# Tuning a minibinder against a Cryobacterium DUF3846 protein

The target is a DUF3846 domain-containing protein from Cryobacterium, and the sequence used here may cover just one domain of it.

Target sequence: MTSTHATALRALRIGFLHDLEETTLDPARIVEALDESVGCNNFDVVGLEDDIDLFVDDEGALNGSRLNLRATIIAHQLGTPTVLFGNAVALGCNPNTGDSISLTTTQLHRLRTALVTRPAPAIIDQLAVGLTAFPGLVAMLRRH

The site spans target strands carrying F43, D44, V45, D53 and F55, a helical stretch with V31, E32 and D35, and neighboring loops. It offers both hydrophobic and acidic side chains.

The starting design is a helical minibinder of 65 residues: KHYPGFVSERALQVYLKSGRMRRHPELQRAFAAALDRVKRTDDPAVYIRNNARMRSIIAQAKALR

The two are predicted to dock like this:
């Protein structure tokens, strides 16, 4: 008998190839669920504003994974200027306990809005510094 | 951090608190001790040794039921 004792966690999968996908993760097997959803051997966590954690491949920058422009923009917009590779998965974080919890409707809205909100000039400059290997993308970001 | 293994306290806490780790209390205790050493040290040798230990513990926990 599974799941009668635990509610699935609402997550947002931010794929490098696909649009944002709301999904659920089984908290009873959270490590395996995150490894599978991210597509990695081991994950790392990038902390964002509003108690959001972004789970990523800990070796993503080193193992030939594709740039994730969506996740990179989201991370910059939500206060953590880092360049991300491979798929990313967002979950909520209880700031008192550190537990991974479901994203709230407000957190989901913040994540989706981060992609459609024009970044401030300072954030575009931060993106440009991180994306020096991708000058075509920097040029595109500066036109807007 | 750009090396294999664990770079963030948040990731390490997710592993530490996971059901997989809880099912193996001796591994969980050893992981918590290694994490504490990493948090308290400025010595790269201590960091490297305990990072390797934490990676080994995660692999052991993943191999067990």
């Amino acid at each position: 008998m599974t799941s009668t004792h635990a509610t699935a966690l609402r997550a947002l999968r931010i794929g490098f190839l696909h649009d944002l996908e709301e999904t659920t993760l089984d908290p009873a097997r959270i490590v395996e669920a995150l490894d599978e959803s991210v597509g990695c051997n081991n994950f790392d966590v990038v902390g964002l504003e509003d108690d959001i954690d972004l789970f990523v491949d800990d070796e993503g920058a080193l193992n030939g994974s594709r740039l994730n422009l969506r996740a990179t923009i989201i991370a910059h917009q939500l206060g953590t200027p880092t360049v991300l590779f491979g798929n990313a998965v967002a979950l909520g974080c209880n700031p008192n306990t550190g537990d991974s919890i479901s994203l709230t409707t407000t957190q989901l809205h913040r994540l989706r809005t981060a992609l459609v909100t024009r970044p401030a000039p300072a954030i575009i400059d931060q993106l440009a510094v991180g994306l020096t290997a991708f000058p075509g993308l920097v040029a595109m970001l500066r036109r807007h | 951090k750009h090396y294999p293994g664990f770079v963030s306290e948040r990731a390490l806490q997710v592993y530490l608190k996971s059901g997989r780790m809880r099912r193996h209390p001796e591994l969980q205790r050893a992981f918590a001790a290694a994490l504490d050493r990493v948090k308290r040290t400025d010595d790269p040798a201590v960091y490297i040794r305990n990072n390797a230990r934490m990676r080994s513990i995660i692999a052991q926990a993943k191999a067990l039921r």

All structures here are predictions, and every binding outcome is computed from them rather than measured. Each step makes one mutation in the best design so far and is judged against that design.

## Polar contacts from helices 1 and 4

Step 1 makes R10I, and the modelled interaction gets much weaker. In binder helix 1, R10 lies against target V45 and forms a salt bridge with D53. Isoleucine is short and uncharged, so loss of that pairing is a likely cause, though the variant has no reliable pose to inspect.

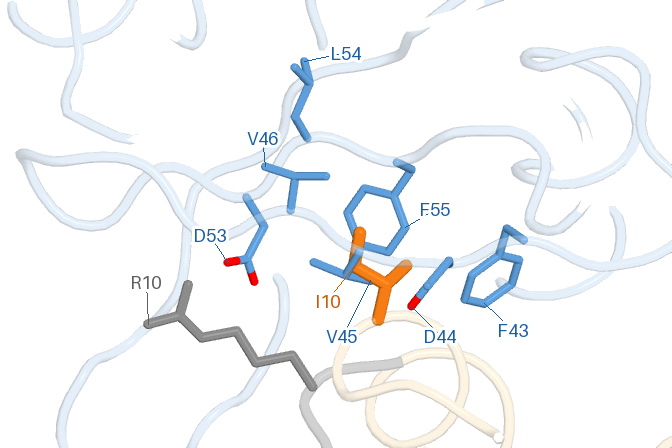
R10I laid onto the earlier pose near target V45 and D53, with the old side chain gray, the new one orange and target residues blue. These views use one predicted model apiece and draw its polar contacts as dashes; the text goes by what most predictions agree on, which may be fewer bonds.

With K17H, step 2 is predicted to bind worse. Binder K17, further along helix 1, pairs with target D99 and hydrogen bonds to the backbone of T97. The variant's placement is uncertain, but histidine, shorter and mostly neutral, probably cannot do both jobs.

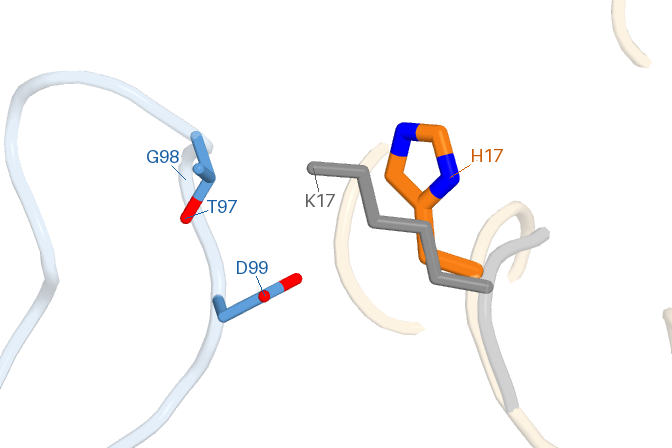
K17H beside target T97, G98 and D99.

Step 3, K62R, underperforms in silico. From binder helix 4, K62 makes a salt bridge with target D35 and hydrogen bonds to N42 and the backbone of N41. Arginine keeps the charge yet yields no dependable pose, suggesting that its broad, flat tip fits this polar cluster less well than lysine's compact one.

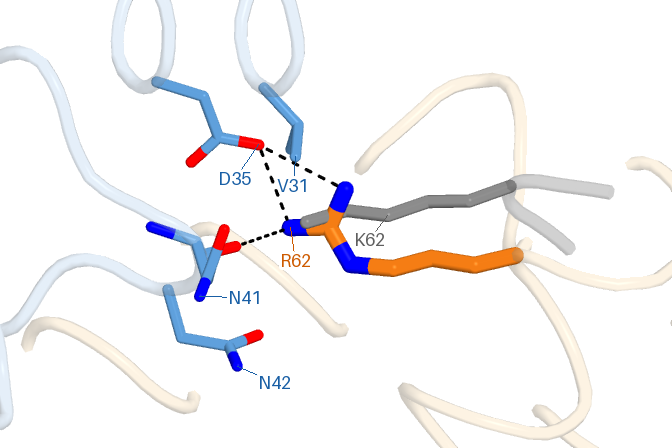
K62R with target D35, N41 and N42.

In step 4, Y15F, the modelled interface deteriorates. Binder Y15 in helix 1 rests on target V31 and F43 and hydrogen bonds to the F43 backbone. Phenylalanine lacks the hydroxyl for that bond, which may be why the variant cannot be placed with confidence.

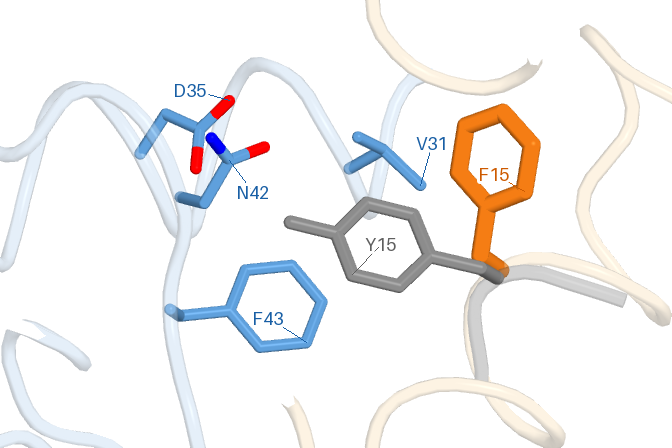
Y15F near target V31, N42 and F43.

## The N-terminal loop and the interface edge

Step 5 introduces P4F, which is predicted to bind far worse. P4, in the binder's N-terminal loop, has no consistent target contact, and the variant's pose is unresolved, so contacts do not explain the result. Proline's rigidity may help shape the loop.

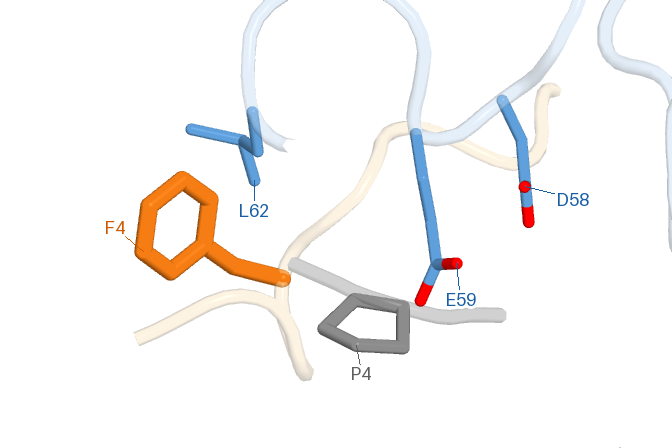
P4F laid onto the earlier pose near target D58, E59 and L62.

The modelled interaction gets weaker with I58V in step 6. Binder I58 in helix 4 only grazes target N42, and no trustworthy pose emerges with valine. So faint a contact explains little, although the missing methyl group could matter to the binder's own packing.

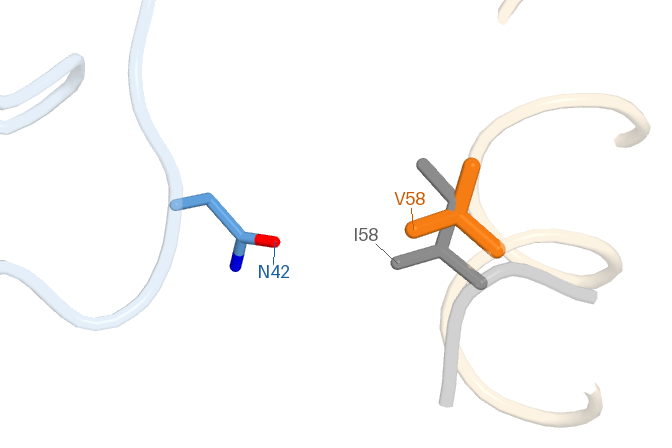
I58V next to target N42.

Step 7, S8R, leaves predicted binding about the same. In the binder's loop, S8 hydrogen bonds to target D44 and the backbone of V45. Arginine keeps the bond from its own backbone to D44 and replaces the others with packing and a salt bridge to D44. Binder P4 also reaches target L62, and binder R55 pairs with target E59. Gains and losses appear to cancel, and S8 stays.

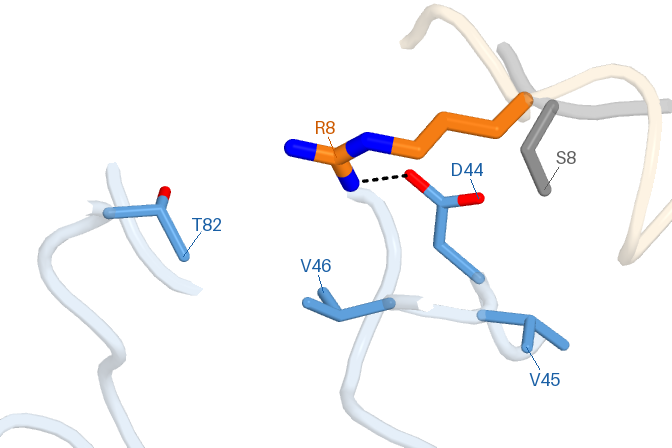
S8R with target D44, V45 and V46.

Step 8 makes V7L, and the modelled interaction gets much stronger. Valine at this binder loop position touches target D44, while leucine reaches D58 as well. Elsewhere, binder R23 gains a salt bridge to target E32. The longer side chain plausibly fills the space between the aspartates better. V7L is carried forward.

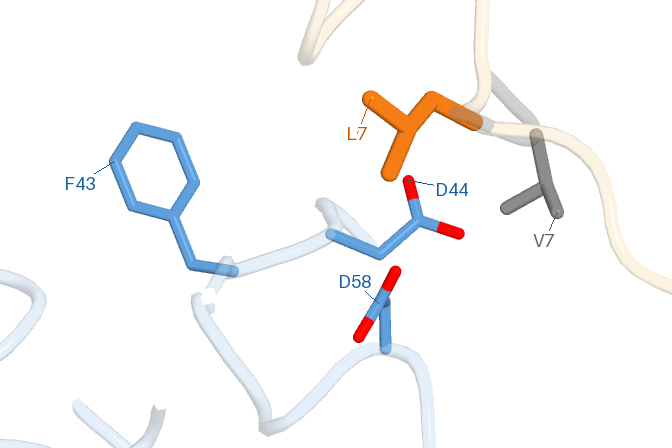
V7L among target F43, D44 and D58.

## Along helices 1 and 2

Q13E, in step 9, performs about the same in silico as the best design so far. Neither glutamine nor glutamate at this helix 1 position holds a target contact, which probably lets the binder tolerate the added negative charge. The mutation is not kept.

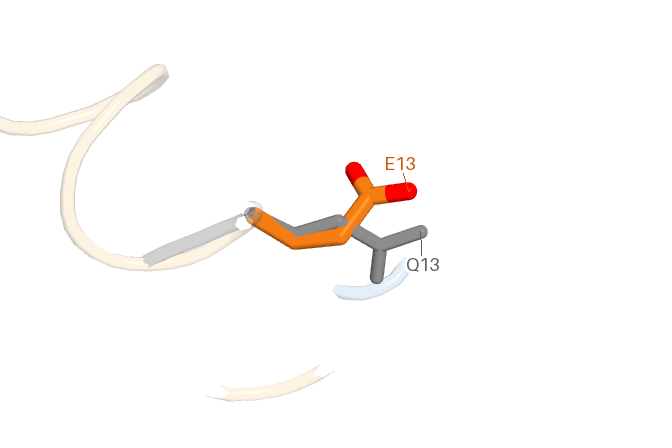
Q13E, with no target residue close enough to be drawn.

Step 10 tries R10F, and the modelled interface deteriorates sharply. Binder R10 lies against target V45 and D53 and pairs with the latter's charge, whereas the phenylalanine variant has no settled pose. Together with R10I, this suggests that hydrophobic bulk, branched or aromatic, cannot replace the salt bridge.

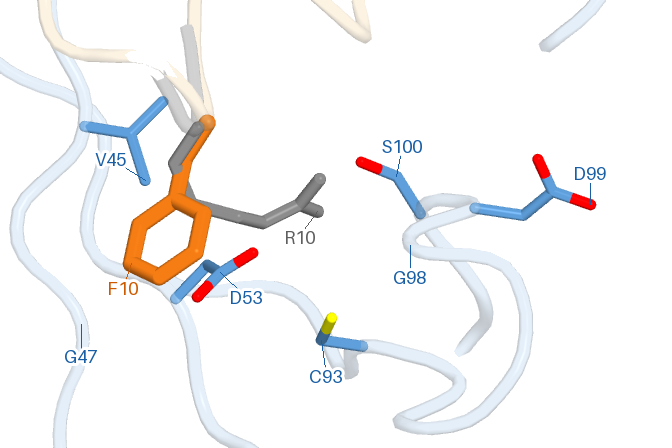
R10F near target V45, D53, C93 and G98.

In step 11, A11I is predicted to bind much worse. Binder A11 in helix 1 sits directly against target D44 and V45. The variant gives no reliable arrangement, and a likely reading is that the helix passes too close to the strand to admit a larger, branched residue.

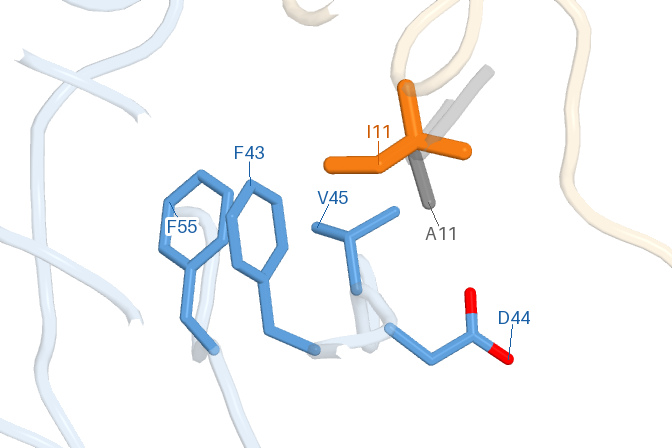
A11I facing target F43, D44, V45 and F55.

V14I underperforms in silico in step 12. Both residues at this helix 1 position contact target F43 and F55, but binder R23 loses its salt bridge to target E32. The extra methyl group may nudge the helix, although the local contacts do not reveal a cause.

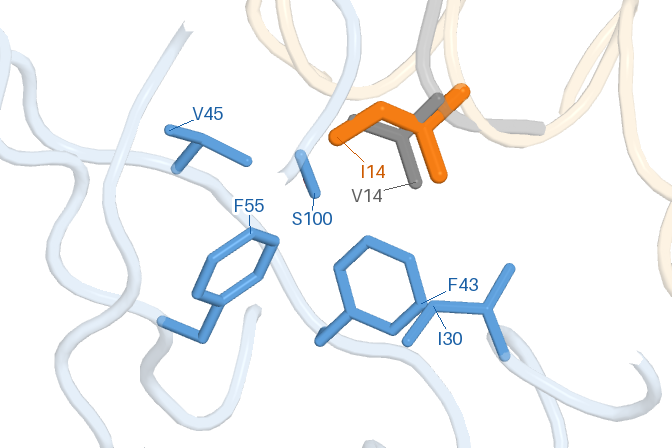
V14I with target F43, V45 and F55.

Step 13 brings R20E, and the modelled interaction is essentially unchanged in strength. R20 in binder helix 2 forms a salt bridge with target E32. Glutamate instead lies against target R29 and V31 and hydrogen bonds to the backbone of I30, V31 and E32. Binder R65 comes to touch E32, while binder R23 loses its pairing there. Backbone amides are good partners for a carboxylate and may offset the lost salt bridges. R20 is retained.

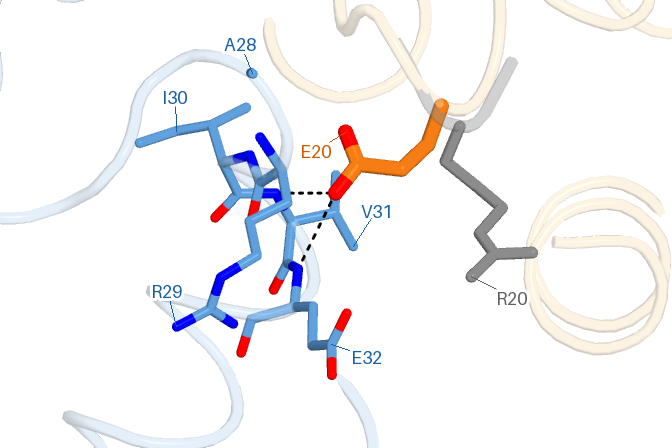
R20E beside target R29, I30, V31 and E32.

## Around target D44 and D58

With L7K in step 14, the modelled interaction gets far weaker. Binder L7 nestles against target D44 and D58, so lysine might seem a natural partner, yet the variant cannot be positioned reliably. Leucine's advantage over both valine and lysine suggests that this loop position needs nonpolar bulk of a particular shape more than charge.

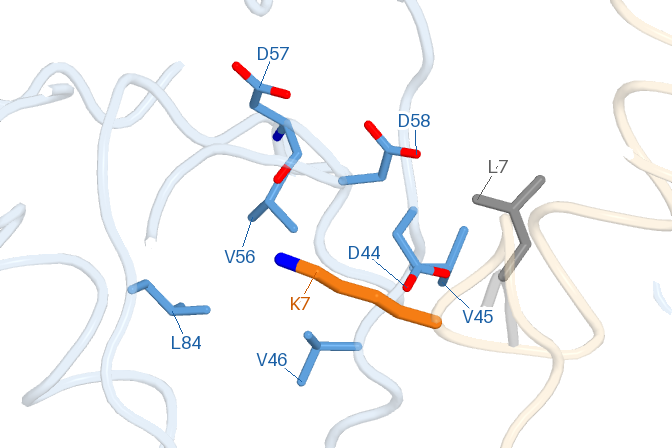
L7K laid onto the earlier pose near target D44, V46, V56 and D58.

Step 15, R55K, outperforms the best design so far in silico. R55 in binder helix 4 forms a salt bridge with target D58, and lysine pairs with both D58 and E59. Binder H2 gains a hydrogen bond to target D44 and packing against D44 and V46, while binder L7 loses touch with D44 and binder R23 with target E32. Lysine's compact tip may sit better between the acids, though the loop's shifts could also contribute. R55K joins V7L.

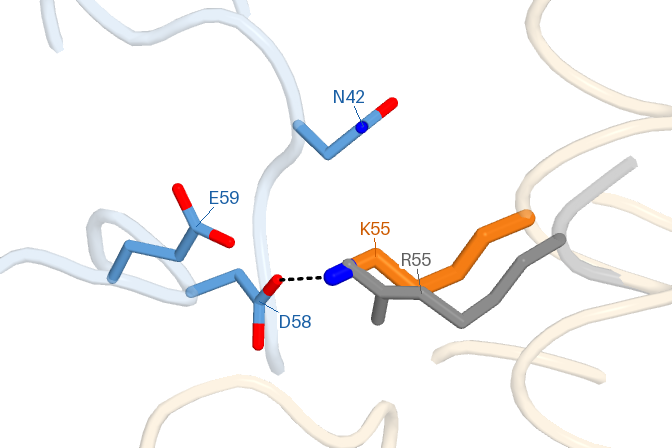
R55K with target N42, D58 and E59.

In step 16, F6T, the modelled interface improves. F6 in the binder's loop bonds through its backbone to target D58, whereas threonine only brushes D44 and D58. Binder L7 regains target D44 and binder R10 reaches target C93. Meanwhile, binder H2 stops packing against target D44 and V46, and binder P4 leaves target A61. Threonine's own contacts do not explain the gain, but a smaller residue may let its neighbors settle better. F6T is carried forward too.

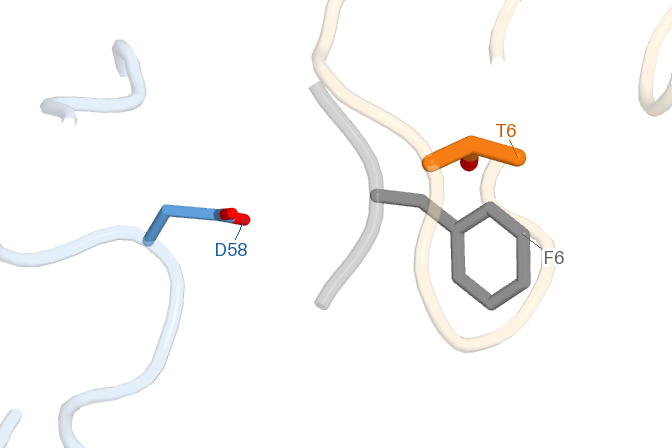
F6T next to target D58.

## The patch at target V31 and F43

Step 17 repeats Y15F in the updated binder, and it is again predicted to bind worse. The ring still rests on target V31 and F43, but the hydrogen bond to the F43 backbone is gone. Binder R10 also loses its contacts with target C93 and G98. The tyrosine hydroxyl may therefore help position helix 1 as a whole.

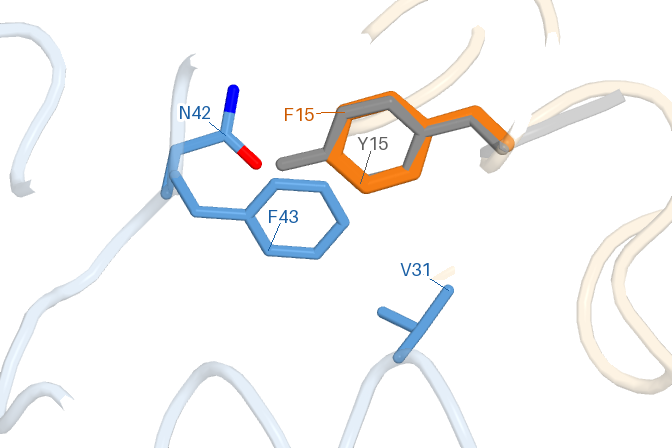
Y15F with target V31, N42 and F43.

Step 18 makes Y15M, and the modelled interaction gets much weaker. Methionine keeps contact with target V31 but loses both the packing and the hydrogen bond at F43. Binder A11 now touches F43, while binder R10 leaves target C93. The order of tyrosine, then phenylalanine, then methionine suggests that hydroxyl and ring each contribute.

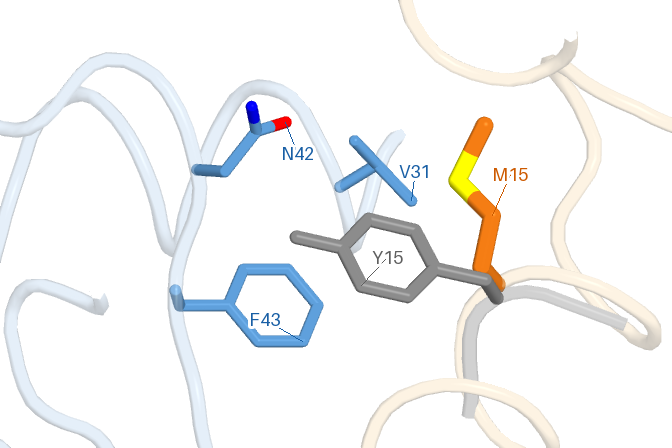
Y15M with target V31, N42 and F43.

## The whole interface

The best design overall carries F6T/V7L/R55K and is predicted to bind far better than the start, with a confidently modelled interface.

Final sequence: KHYPGTLSERALQVYLKSGRMRRHPELQRAFAAALDRVKRTDDPAVYIRNNARMKSIIAQAKALR

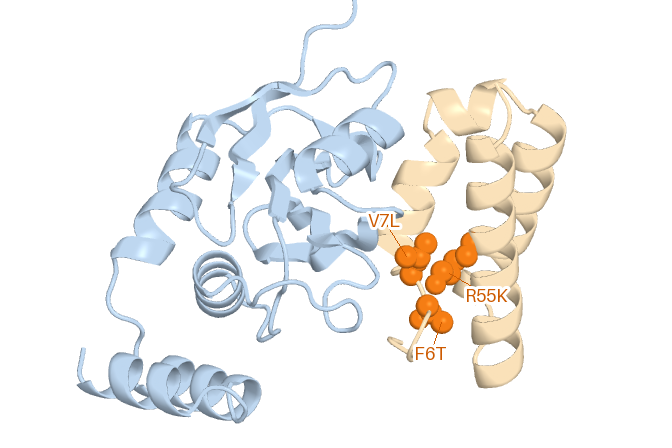
The final complex, with the target pale blue, the binder pale orange and the side chains of F6T/V7L/R55K as orange spheres.

The predictions favor a binder that lays helix 1 across the target's strands. On that helix they prefer arginine at position 10 for target D53, a small alanine at 11, valine at 14 against target F43 and F55, and tyrosine at 15 to combine packing with a bond to the F43 backbone. In the preceding loop they favor leucine at 7 and threonine over phenylalanine at 6.

Around this center, lysines suit the target's acids in the models: binder K17 at D99, K55 at D58 and K62 at D35. Charge alone seems insufficient, since arginine does less well at both 55 and 62. Binder positions 8, 13 and 20 each tolerate the one alternative tried.

The computed results argue against hydrophobic replacements at binder position 10, added bulk at 11 or 14, lysine at 7, histidine at 17 and loss of the hydroxyl or ring at 15. They also favor keeping binder P4 and I58, even though neither makes much contact with the target.